Interviewer: The target is a PTS EIIA type-4 domain-containing protein from Bacilli: MIAILVGSHGNYAKEALKSAEMVIGEQKNTAYFTLTEMMDLSMTIEAAEVAYQSLDKETGTLILTDIVGGTPTNVATVLKKKGKNISLLAGFNMPLLLEALLNREQELEELVVYLKELFEGTLTEII

The starting nanobody, numbered sequentially along its chain, is: QVQLVESGGGLVQPGGSLRLSCAASGSVSDLFSMGWYRQAPGEQRESVASMFNSGEAYYADSVKGRFTISRDNAKNTVALQMNSLKPEDTAVYYCHADTRVLFRRIRYWGQGTQVTVSS

In silico complex, binder last:
């Protein structure tokens, strides 16, 4: 199944995965990395590498990060350039994370197209 | 409660063309995407192409440049134009249509149509 690596400023990635598991149960082949106030770029790259290496990468890896242009996204870009069969989406939310976790039995490119199509529908005004 | 009916399969020589069509009926107001999978004898079912309401499409690498998916959202139909067919394209082609309920994807399948590419 597609590996999912989540990166963020602070504990957002960790808590997002925890919250997702409250909704859909325990998820295998997932990891996260965190930029804390005490970390520089090289420490963050190392943390992301450790998380990435913990994954089963045979069917590809989807990296989700909090914000385009942020350090977690820059770190994920480094991983994407060095690795194989990696896709990177910046700016995820809870509905997108849930759908990413539930639809990992397809090709990585197909999952990415699906998630991009989903995204506009993830913010709903309740009338 | 979505029903799918495929048509357009058949026998064709290598290099030939076929057009598959699929019509969805029933509870179709919630369709999110439609597309095609195929399965050759003794092989796993594989994705061929899919199209979302936006017109964005996915194609498997093995069919890029040869196959074109199109969709008529008003009629809830999807078509697959298959050009430059090869013996390797021989399979049963299954139409699928997807809906979503909350964060769950629900996929409906057609019965399949046989495509045979041989001399």
């Amino acid at each position: 199944m597609i590996a999912i690596l989540v990166g963020s400023h602070g504990n957002y990635a960790k808590e997002a995965l925890k919250s997702a598991e409250m909704v859909i149960g325990e998820q295998k082949n997932t990891a996260y990395f965190t930029l804390t106030e005490m970390m520089d770029l090289s420490m963050t790259i190392e943390a992301a590498e450790v998380a990435y290496q913990s994954l089963d990468k045979e069917t590809g890896t989807l990296i989700l990060t909090d914000i385009v242009g942020g350090t977690p996204t820059n770190v994920a870009t480094v991983l994407k350039k060095k690795g194989k069969n990696i896709s990177l989406l910046a700016g995820f939310n809870m509905p997108l994370l849930l759908e990413a976790l539930l639809n990992r039995e397809q090709e990585l490119e197909e999952l990415v197209v699906y998630l991009k199509e989903l995204f506009e529908g993830t913010l709903t005004e309740i009338i | 409660q979505v029903q799918l009916v495929e048509s357009g399969g058949g026998l064709v020589q290598p290099g030939g063309s076929l057009r598959l069509s699929c019509a969805a009926s029933g509870s179709v107001s919630d369709l999110f995407s439609m597309g095609w999978y195929r399965q050759a004898p003794g092989e796993q079912r594989e994705s061929v192409a899919s199209m979302f309401n936006s017109g964005e499409a996915y194609y498997a690498d093995s069919v890029k440049g040869r196959f074109t998916i199109s969709r008529d959202n008003a009629k809830n139909t999807v078509a697959l134009q298959m050009n430059s067919l090869k013996p390797e394209d021989t399979a049963v082609y299954y139409c699928h249509a997807d809906t979503r309920v909350l964060f769950r994807r629900i996929r409906y399948w057609g019965q399949g149509t046989q495509v045979t590419v041989s001399s």

Designer: All structures and binding effects here are computed predictions, and experiments might show otherwise.

Interviewer: The first trial makes Tyr58Phe in the binder's CDR2 loop and Arg100Met in CDR3. Tyr58 rests against target Glu109 and Glu110, while Arg100 forms a salt bridge with target Glu99 and touches Leu118. Does the pair enhance predicted binding?

Designer: No, it reduces it sharply, and no reliable pose emerges. Losing a hydroxyl and a positive charge beside glutamates may both matter.

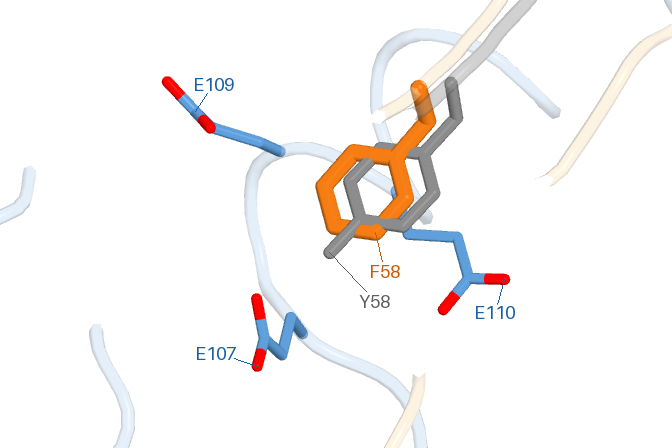
Tyr58Phe near target Glu109 and Glu110, with the old side chain gray, the new one orange and target residues blue. Each close-up shows one of several predicted models, with close polar atoms joined by dashes; some don't hold up in repeat predictions, and the text doesn't count them.

Interviewer: Tyr58His and Arg100Lys, at the same sites, would impair recognition. True?

Designer: True, predicted recognition suffers badly, and the binder's placement is uncertain. Lysine keeps the charge, so charge at 100 apparently cannot sustain this pair.

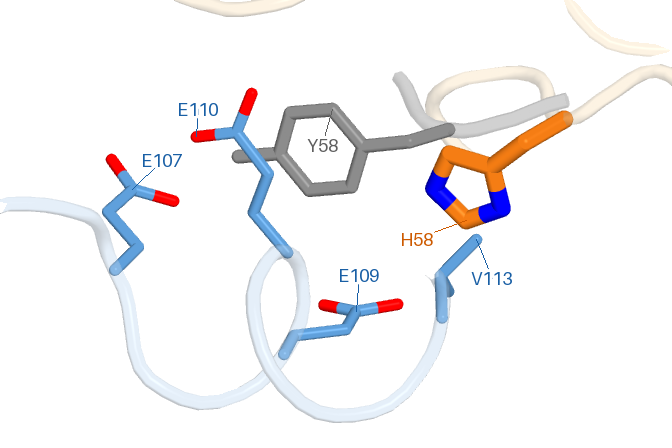
Tyr58His near target Glu109, Glu110 and Val113.

Interviewer: Next come Ser50Lys in CDR2 and Phe103Asn in CDR3. Ser50 grazes target Glu110; Phe103 lies against target Val23, Ile24, Leu98, Glu99 and Leu102. Is modelled binding tighter or looser?

Designer: Looser. Lys50 gains a salt bridge to target Glu110, and binder Arg105 a hydrogen bond to target Asn103, but the new asparagine only brushes target Glu99. Uncovering the hydrophobic patch probably outweighs those gains.

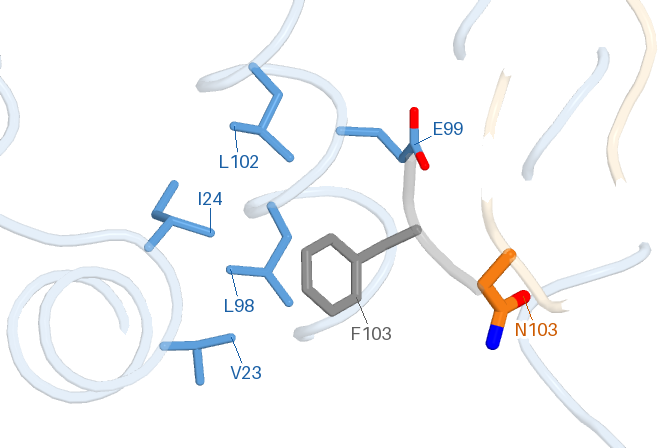
Phe103Asn with target Val23, Ile24, Leu98, Glu99 and Leu102.

Interviewer: Tyr58Lys puts a positive charge by target Glu109 and Glu110, and Phe103Leu puts leucine at that patch. Would this be preferred over the incumbent, still the starting design?

Designer: No, the incumbent is predicted to bind far better. There is no dependable pose to read, but the lost rings may supply needed packing.

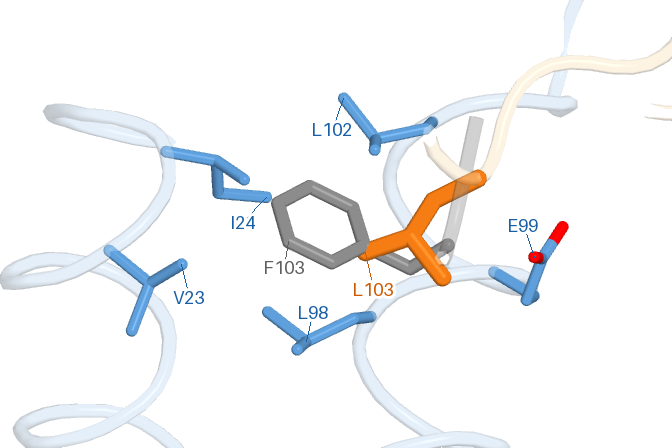
Phe103Leu beside target Val23, Ile24 and Leu98.

Interviewer: Phe32, in the binder's CDR1, touches target Tyr114 and Glu117. With Phe32Lys, plus Phe103Val at the patch, would the binder lose grip?

Designer: Yes, its predicted grip loosens greatly, leaving no clear pose. Neither replacement offers a broad, flat face, which could explain it.

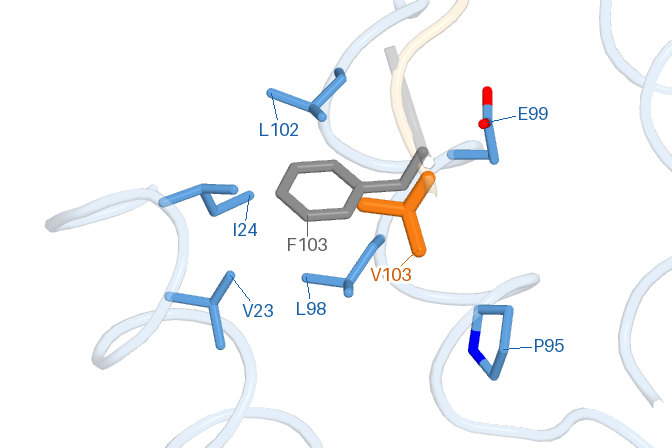
Phe103Val near target Ile24, Pro95 and Leu98.

Interviewer: Now Phe52Arg in CDR2 and Arg105Asn in CDR3. Phe52 covers target Val113, Tyr114 and Glu117; Arg105 hydrogen-bonds to target Gln106 and leans on Tyr114. Is binding enhanced?

Designer: No, computed binding falls steeply, and the new contacts are unresolved. Both old residues touch target Tyr114, so packing there may suffer.

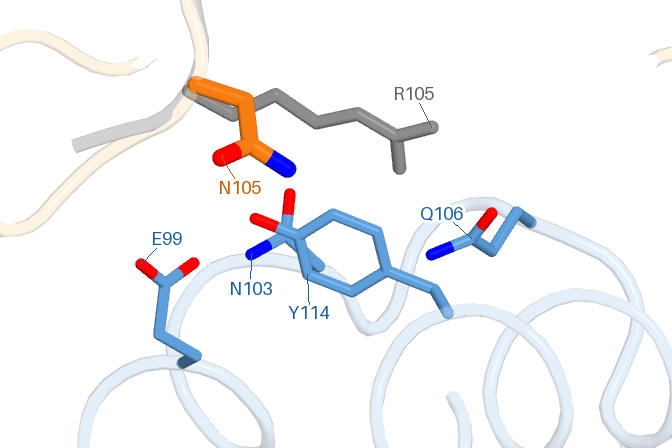
Arg105Asn laid onto the earlier design's pose, near target Gln106 and Tyr114.

Interviewer: Phe52Met and Phe103Leu keep hydrophobic side chains facing the target's Tyr114 helix and Leu98 patch. They would impair recognition. True?

Designer: True, predicted recognition declines, without a trustworthy pose. Hydrophobicity alone seems insufficient at one or both sites.

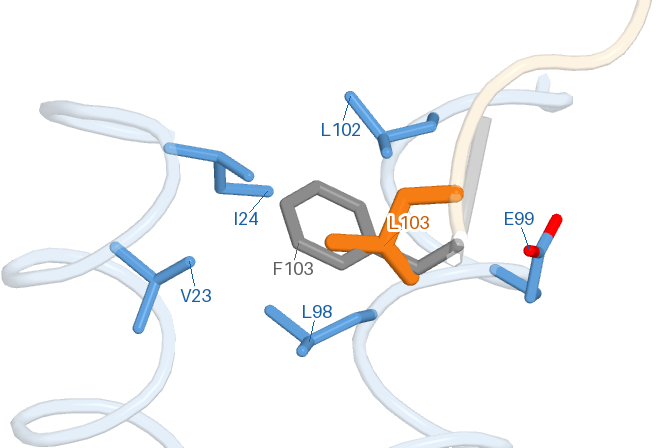
Phe103Leu with target Leu98, Glu99 and Leu102.

Interviewer: Phe32Ile and Phe103Val put branched side chains in place of the binder rings facing target Tyr114 and the patch. Tighter or looser than the incumbent?

Designer: Much looser in the prediction, with no settled pose. These shorter side chains may not reach the surfaces the rings cover.

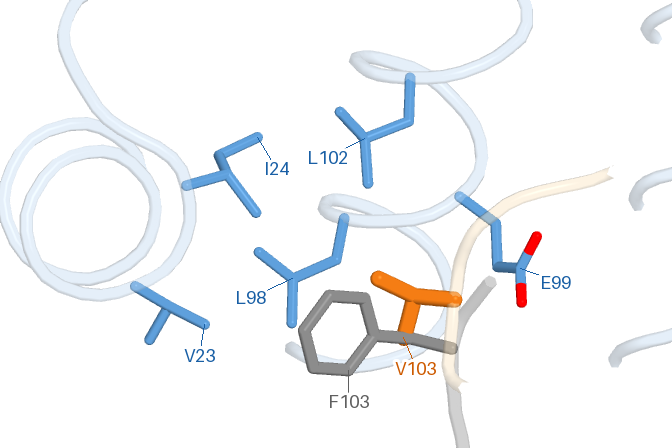
Phe103Val beside target Val23, Ile24 and Leu102.

Interviewer: Binder Ser54, in CDR2, hydrogen-bonds to target Glu117, which binder Phe32 also touches. Would Phe32His with Ser54Lys be preferred?

Designer: No, the incumbent is expected to bind better. The geometry is uncertain, but added positive charge apparently fails to compensate for disturbing those contacts.

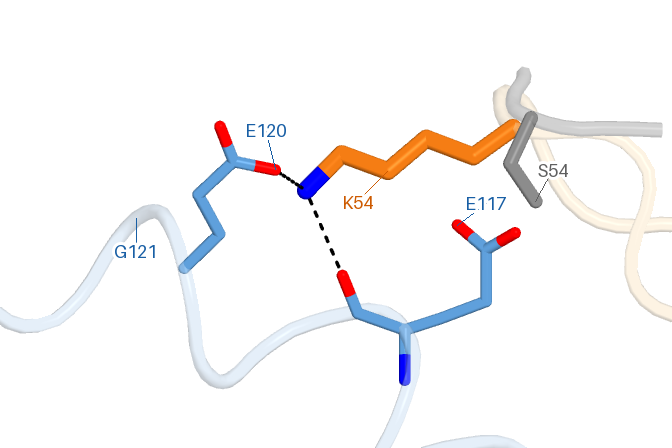
Ser54Lys near target Glu117, Glu120 and Gly121.

Interviewer: Phe52Tyr and Phe103Tyr add hydroxyls to the binder rings facing the target's Tyr114 helix and hydrophobic patch. Would the binder lose grip?

Designer: No, its predicted grip tightens, and this becomes the incumbent. Tyr52 keeps the same partners, and Tyr103 keeps the hydrophobic ones while leaving target Glu99. Binder Arg105 gains a hydrogen bond to target Asn103. Tyrosine plausibly preserves packing while suiting the polar surroundings, though neither substitution can be credited alone.

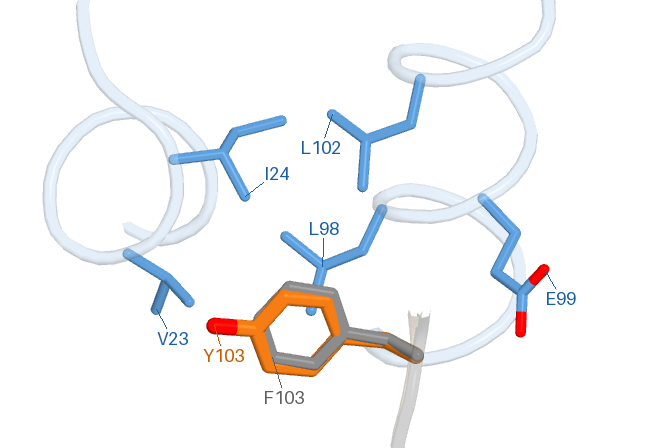
Phe103Tyr with target Val23, Ile24, Leu98 and Leu102.

Interviewer: In this incumbent, Arg100 meets target Glu99 and Leu118, and Arg105 meets target Asn103 and Tyr114. Do Arg100Lys and Arg105Asn enhance binding?

Designer: No, predicted binding drops heavily, and the pose becomes unreliable. Arginine's reach and branched hydrogen-bonding tip may matter at either site.

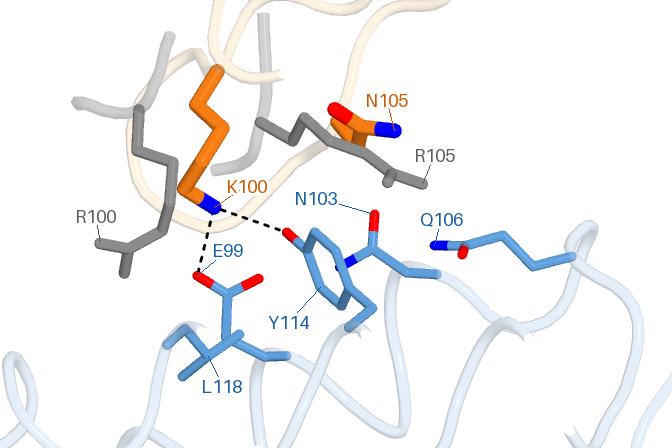
Arg105Asn and Arg100Lys near target Glu99, Asn103 and Tyr114.

Interviewer: Binder Phe32 now touches target Tyr114, Glu117 and Leu118, and binder Tyr103 covers the patch. Phe32Ile with Tyr103Phe would impair recognition. True?

Designer: True, and severely, by prediction. Ile32 retains only target Tyr114, Phe103 sits on target Pro95 and Leu98, and binder Arg105 loses its bond to target Asn103. Reduced packing probably outweighs a new hydrogen bond from binder Ser50 to target Glu110.

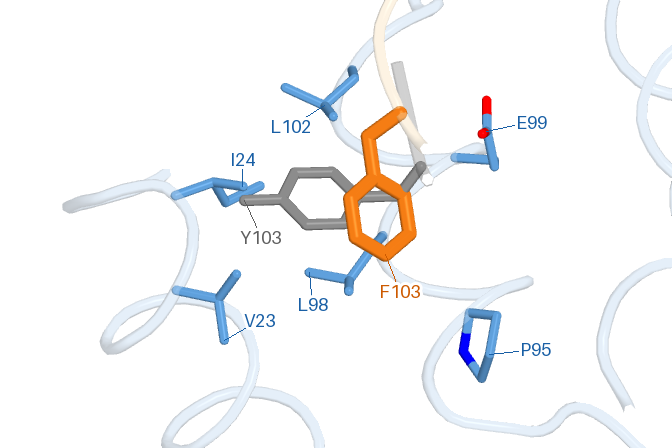
Tyr103Phe near target Pro95, Leu98 and Leu102.

Interviewer: Take Ser54Arg with Arg104Tyr. Ser54 bonds to target Glu117, and Arg104, in CDR3, rests on target Leu102. Tighter or looser?

Designer: Far looser, as modelled. Yet Arg54 forms salt bridges with target Glu117 and Glu120, plus a backbone hydrogen bond to Glu117, and Tyr104 still touches target Leu102. Binder Tyr58 gains target Val113, while binder Arg105 switches from target Asn103 to Gln106. These contacts do not explain the loss.

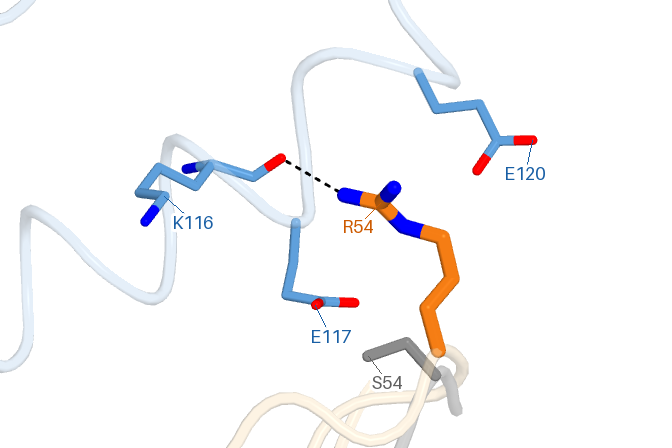
Ser54Arg with target Lys116, Glu117 and Glu120.

Interviewer: Tyr52Val and Ser54Thr change the ring lying on target Val113, Tyr114 and Glu117 and the serine bonded to Glu117. Would the binder lose grip?

Designer: Yes, its expected grip weakens greatly, with no convincing pose. Losing the ring is a plausible cause, though this trial cannot isolate it.

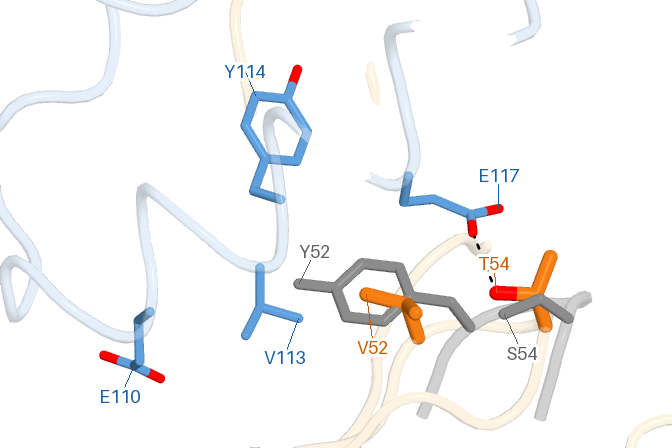
Tyr52Val and Ser54Thr near target Val113, Tyr114 and Glu117.

Interviewer: Phe32Tyr adds a hydroxyl to the ring facing target Tyr114, Glu117 and Leu118, while Ser54Val replaces the serine bonded to Glu117. Would this be preferred over the incumbent?

Designer: No, the incumbent is predicted to bind much better, and the variant's position is unclear. Valine's side chain cannot make that hydrogen bond, and the extra hydroxyl at 32 may fit poorly; either could contribute.

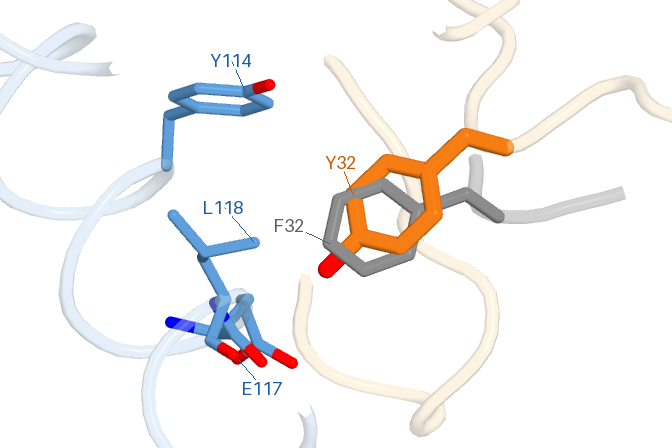
Phe32Tyr with target Tyr114, Glu117 and Leu118.

Interviewer: Now Ser54Thr, at that Glu117 contact, comes with Asn53Lys, whose CDR2 asparagine has no steady target partner. Is binding enhanced?

Designer: Yes, predicted binding improves, and both substitutions join the incumbent. Thr54 keeps the hydrogen bond and also presses against target Glu117, while binder Arg105 trades target Asn103 for Gln106. Lys53 finds no lasting contact. Threonine's methyl could help, as could lysine's longer-range attraction to this acidic surface. Since threonine is tolerated here, Tyr52Val looks the likelier cause of their earlier joint loss.

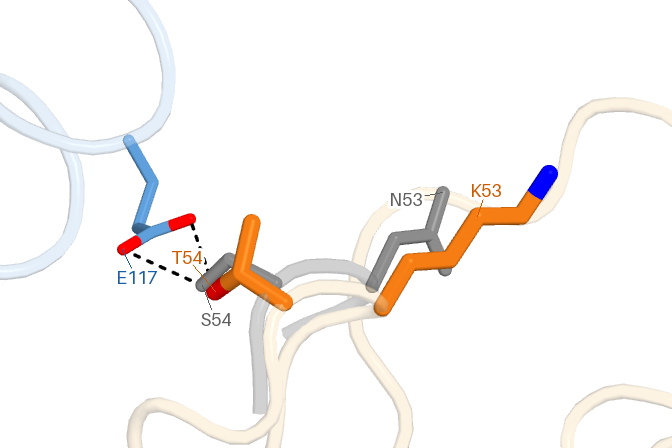
Ser54Thr and Asn53Lys near target Glu117.

Interviewer: Binder Glu56, in CDR2, sits against the similarly charged target Glu117, and binder Arg107, in CDR3, just skims target Asn103 and Gln106. Glu56Ser with Arg107His would impair recognition. True?

Designer: Not true; predicted recognition improves, and both are carried into the incumbent. Ser56 hydrogen-bonds to target Glu117 and stays against it, His107 has no consistent partner, and binder Arg105 regains its bond to target Asn103. Trading repulsion for a hydrogen bond is a plausible reason, though the two substitutions are not separated.

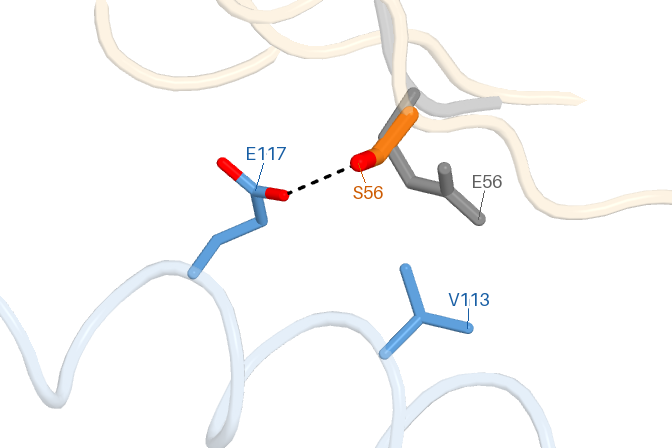
Glu56Ser with target Val113 and Glu117.

Interviewer: Consider Tyr52Phe with Ser56Tyr. Tyr52 covers target Val113, Tyr114 and Glu117, and Ser56 has that bond to Glu117. Tighter or looser than the incumbent?

Designer: Far looser, by prediction. Phe52 keeps the same partners, but Tyr56 leaves target Glu117 for Val113. Binder Arg105 loses its bond to target Asn103, while binder Tyr37 gains one to target Glu110. The lost hydrogen bonds may be responsible, and the missing hydroxyl at 52 could also matter.

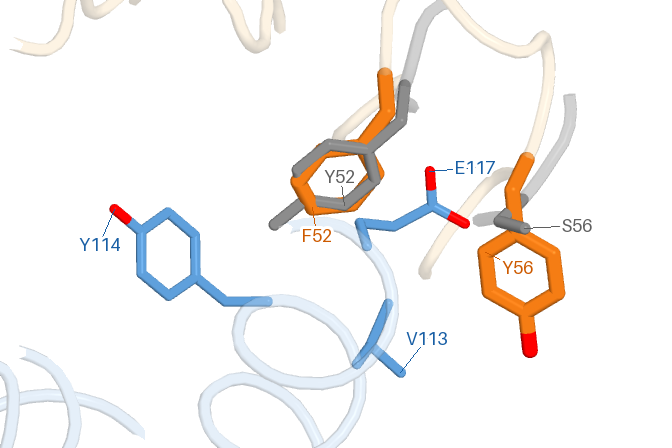
Tyr52Phe and Ser56Tyr near target Val113, Tyr114 and Glu117.

Interviewer: Which design comes out best overall?

Designer: The incumbent carrying Phe52Tyr, Asn53Lys, Ser54Thr, Glu56Ser, Phe103Tyr and Arg107His. It is predicted to bind far better than the start, with a confidently modelled interface. Its sequence is: QVQLVESGGGLVQPGGSLRLSCAASGSVSDLFSMGWYRQAPGEQRESVASMYKTGSAYYADSVKGRFTISRDNAKNTVALQMNSLKPEDTAVYYCHADTRVLYRRIHYWGQGTQVTVSS

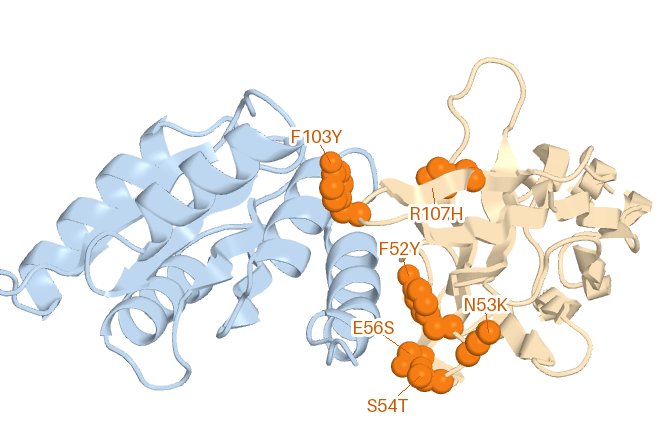
The final complex, with the target pale blue, the binder pale orange and side chains that differ from the start as orange spheres.

Interviewer: What does this target want from a binder?

Designer: The predictions favor aromatic packing surrounded by polar partners for the target's glutamates. Binder Phe32 and Tyr52 lie on the helix bearing target Tyr114, binder Tyr58 rests on target Glu109 and Glu110, and binder Tyr103 covers target Val23, Ile24, Leu98 and Leu102. Small hydroxyl side chains at binder positions 54 and 56 suit target Glu117. Arginine is favored at binder position 100, pairing with target Glu99, and at 105, reaching target Asn103 and Tyr114. In the binder's framework, Ser47 bonds to target Glu110 and Lys64 pairs with target Glu109, though neither is varied.

The predictions argue against swapping those rings for aliphatic or charged side chains, replacing either arginine, placing bulky residues at 54 or 56, or leaving an acid beside target Glu117. Extra salt bridges do not guarantee a predicted gain. Because every trial changes two residues, each preference for a single position remains an inference.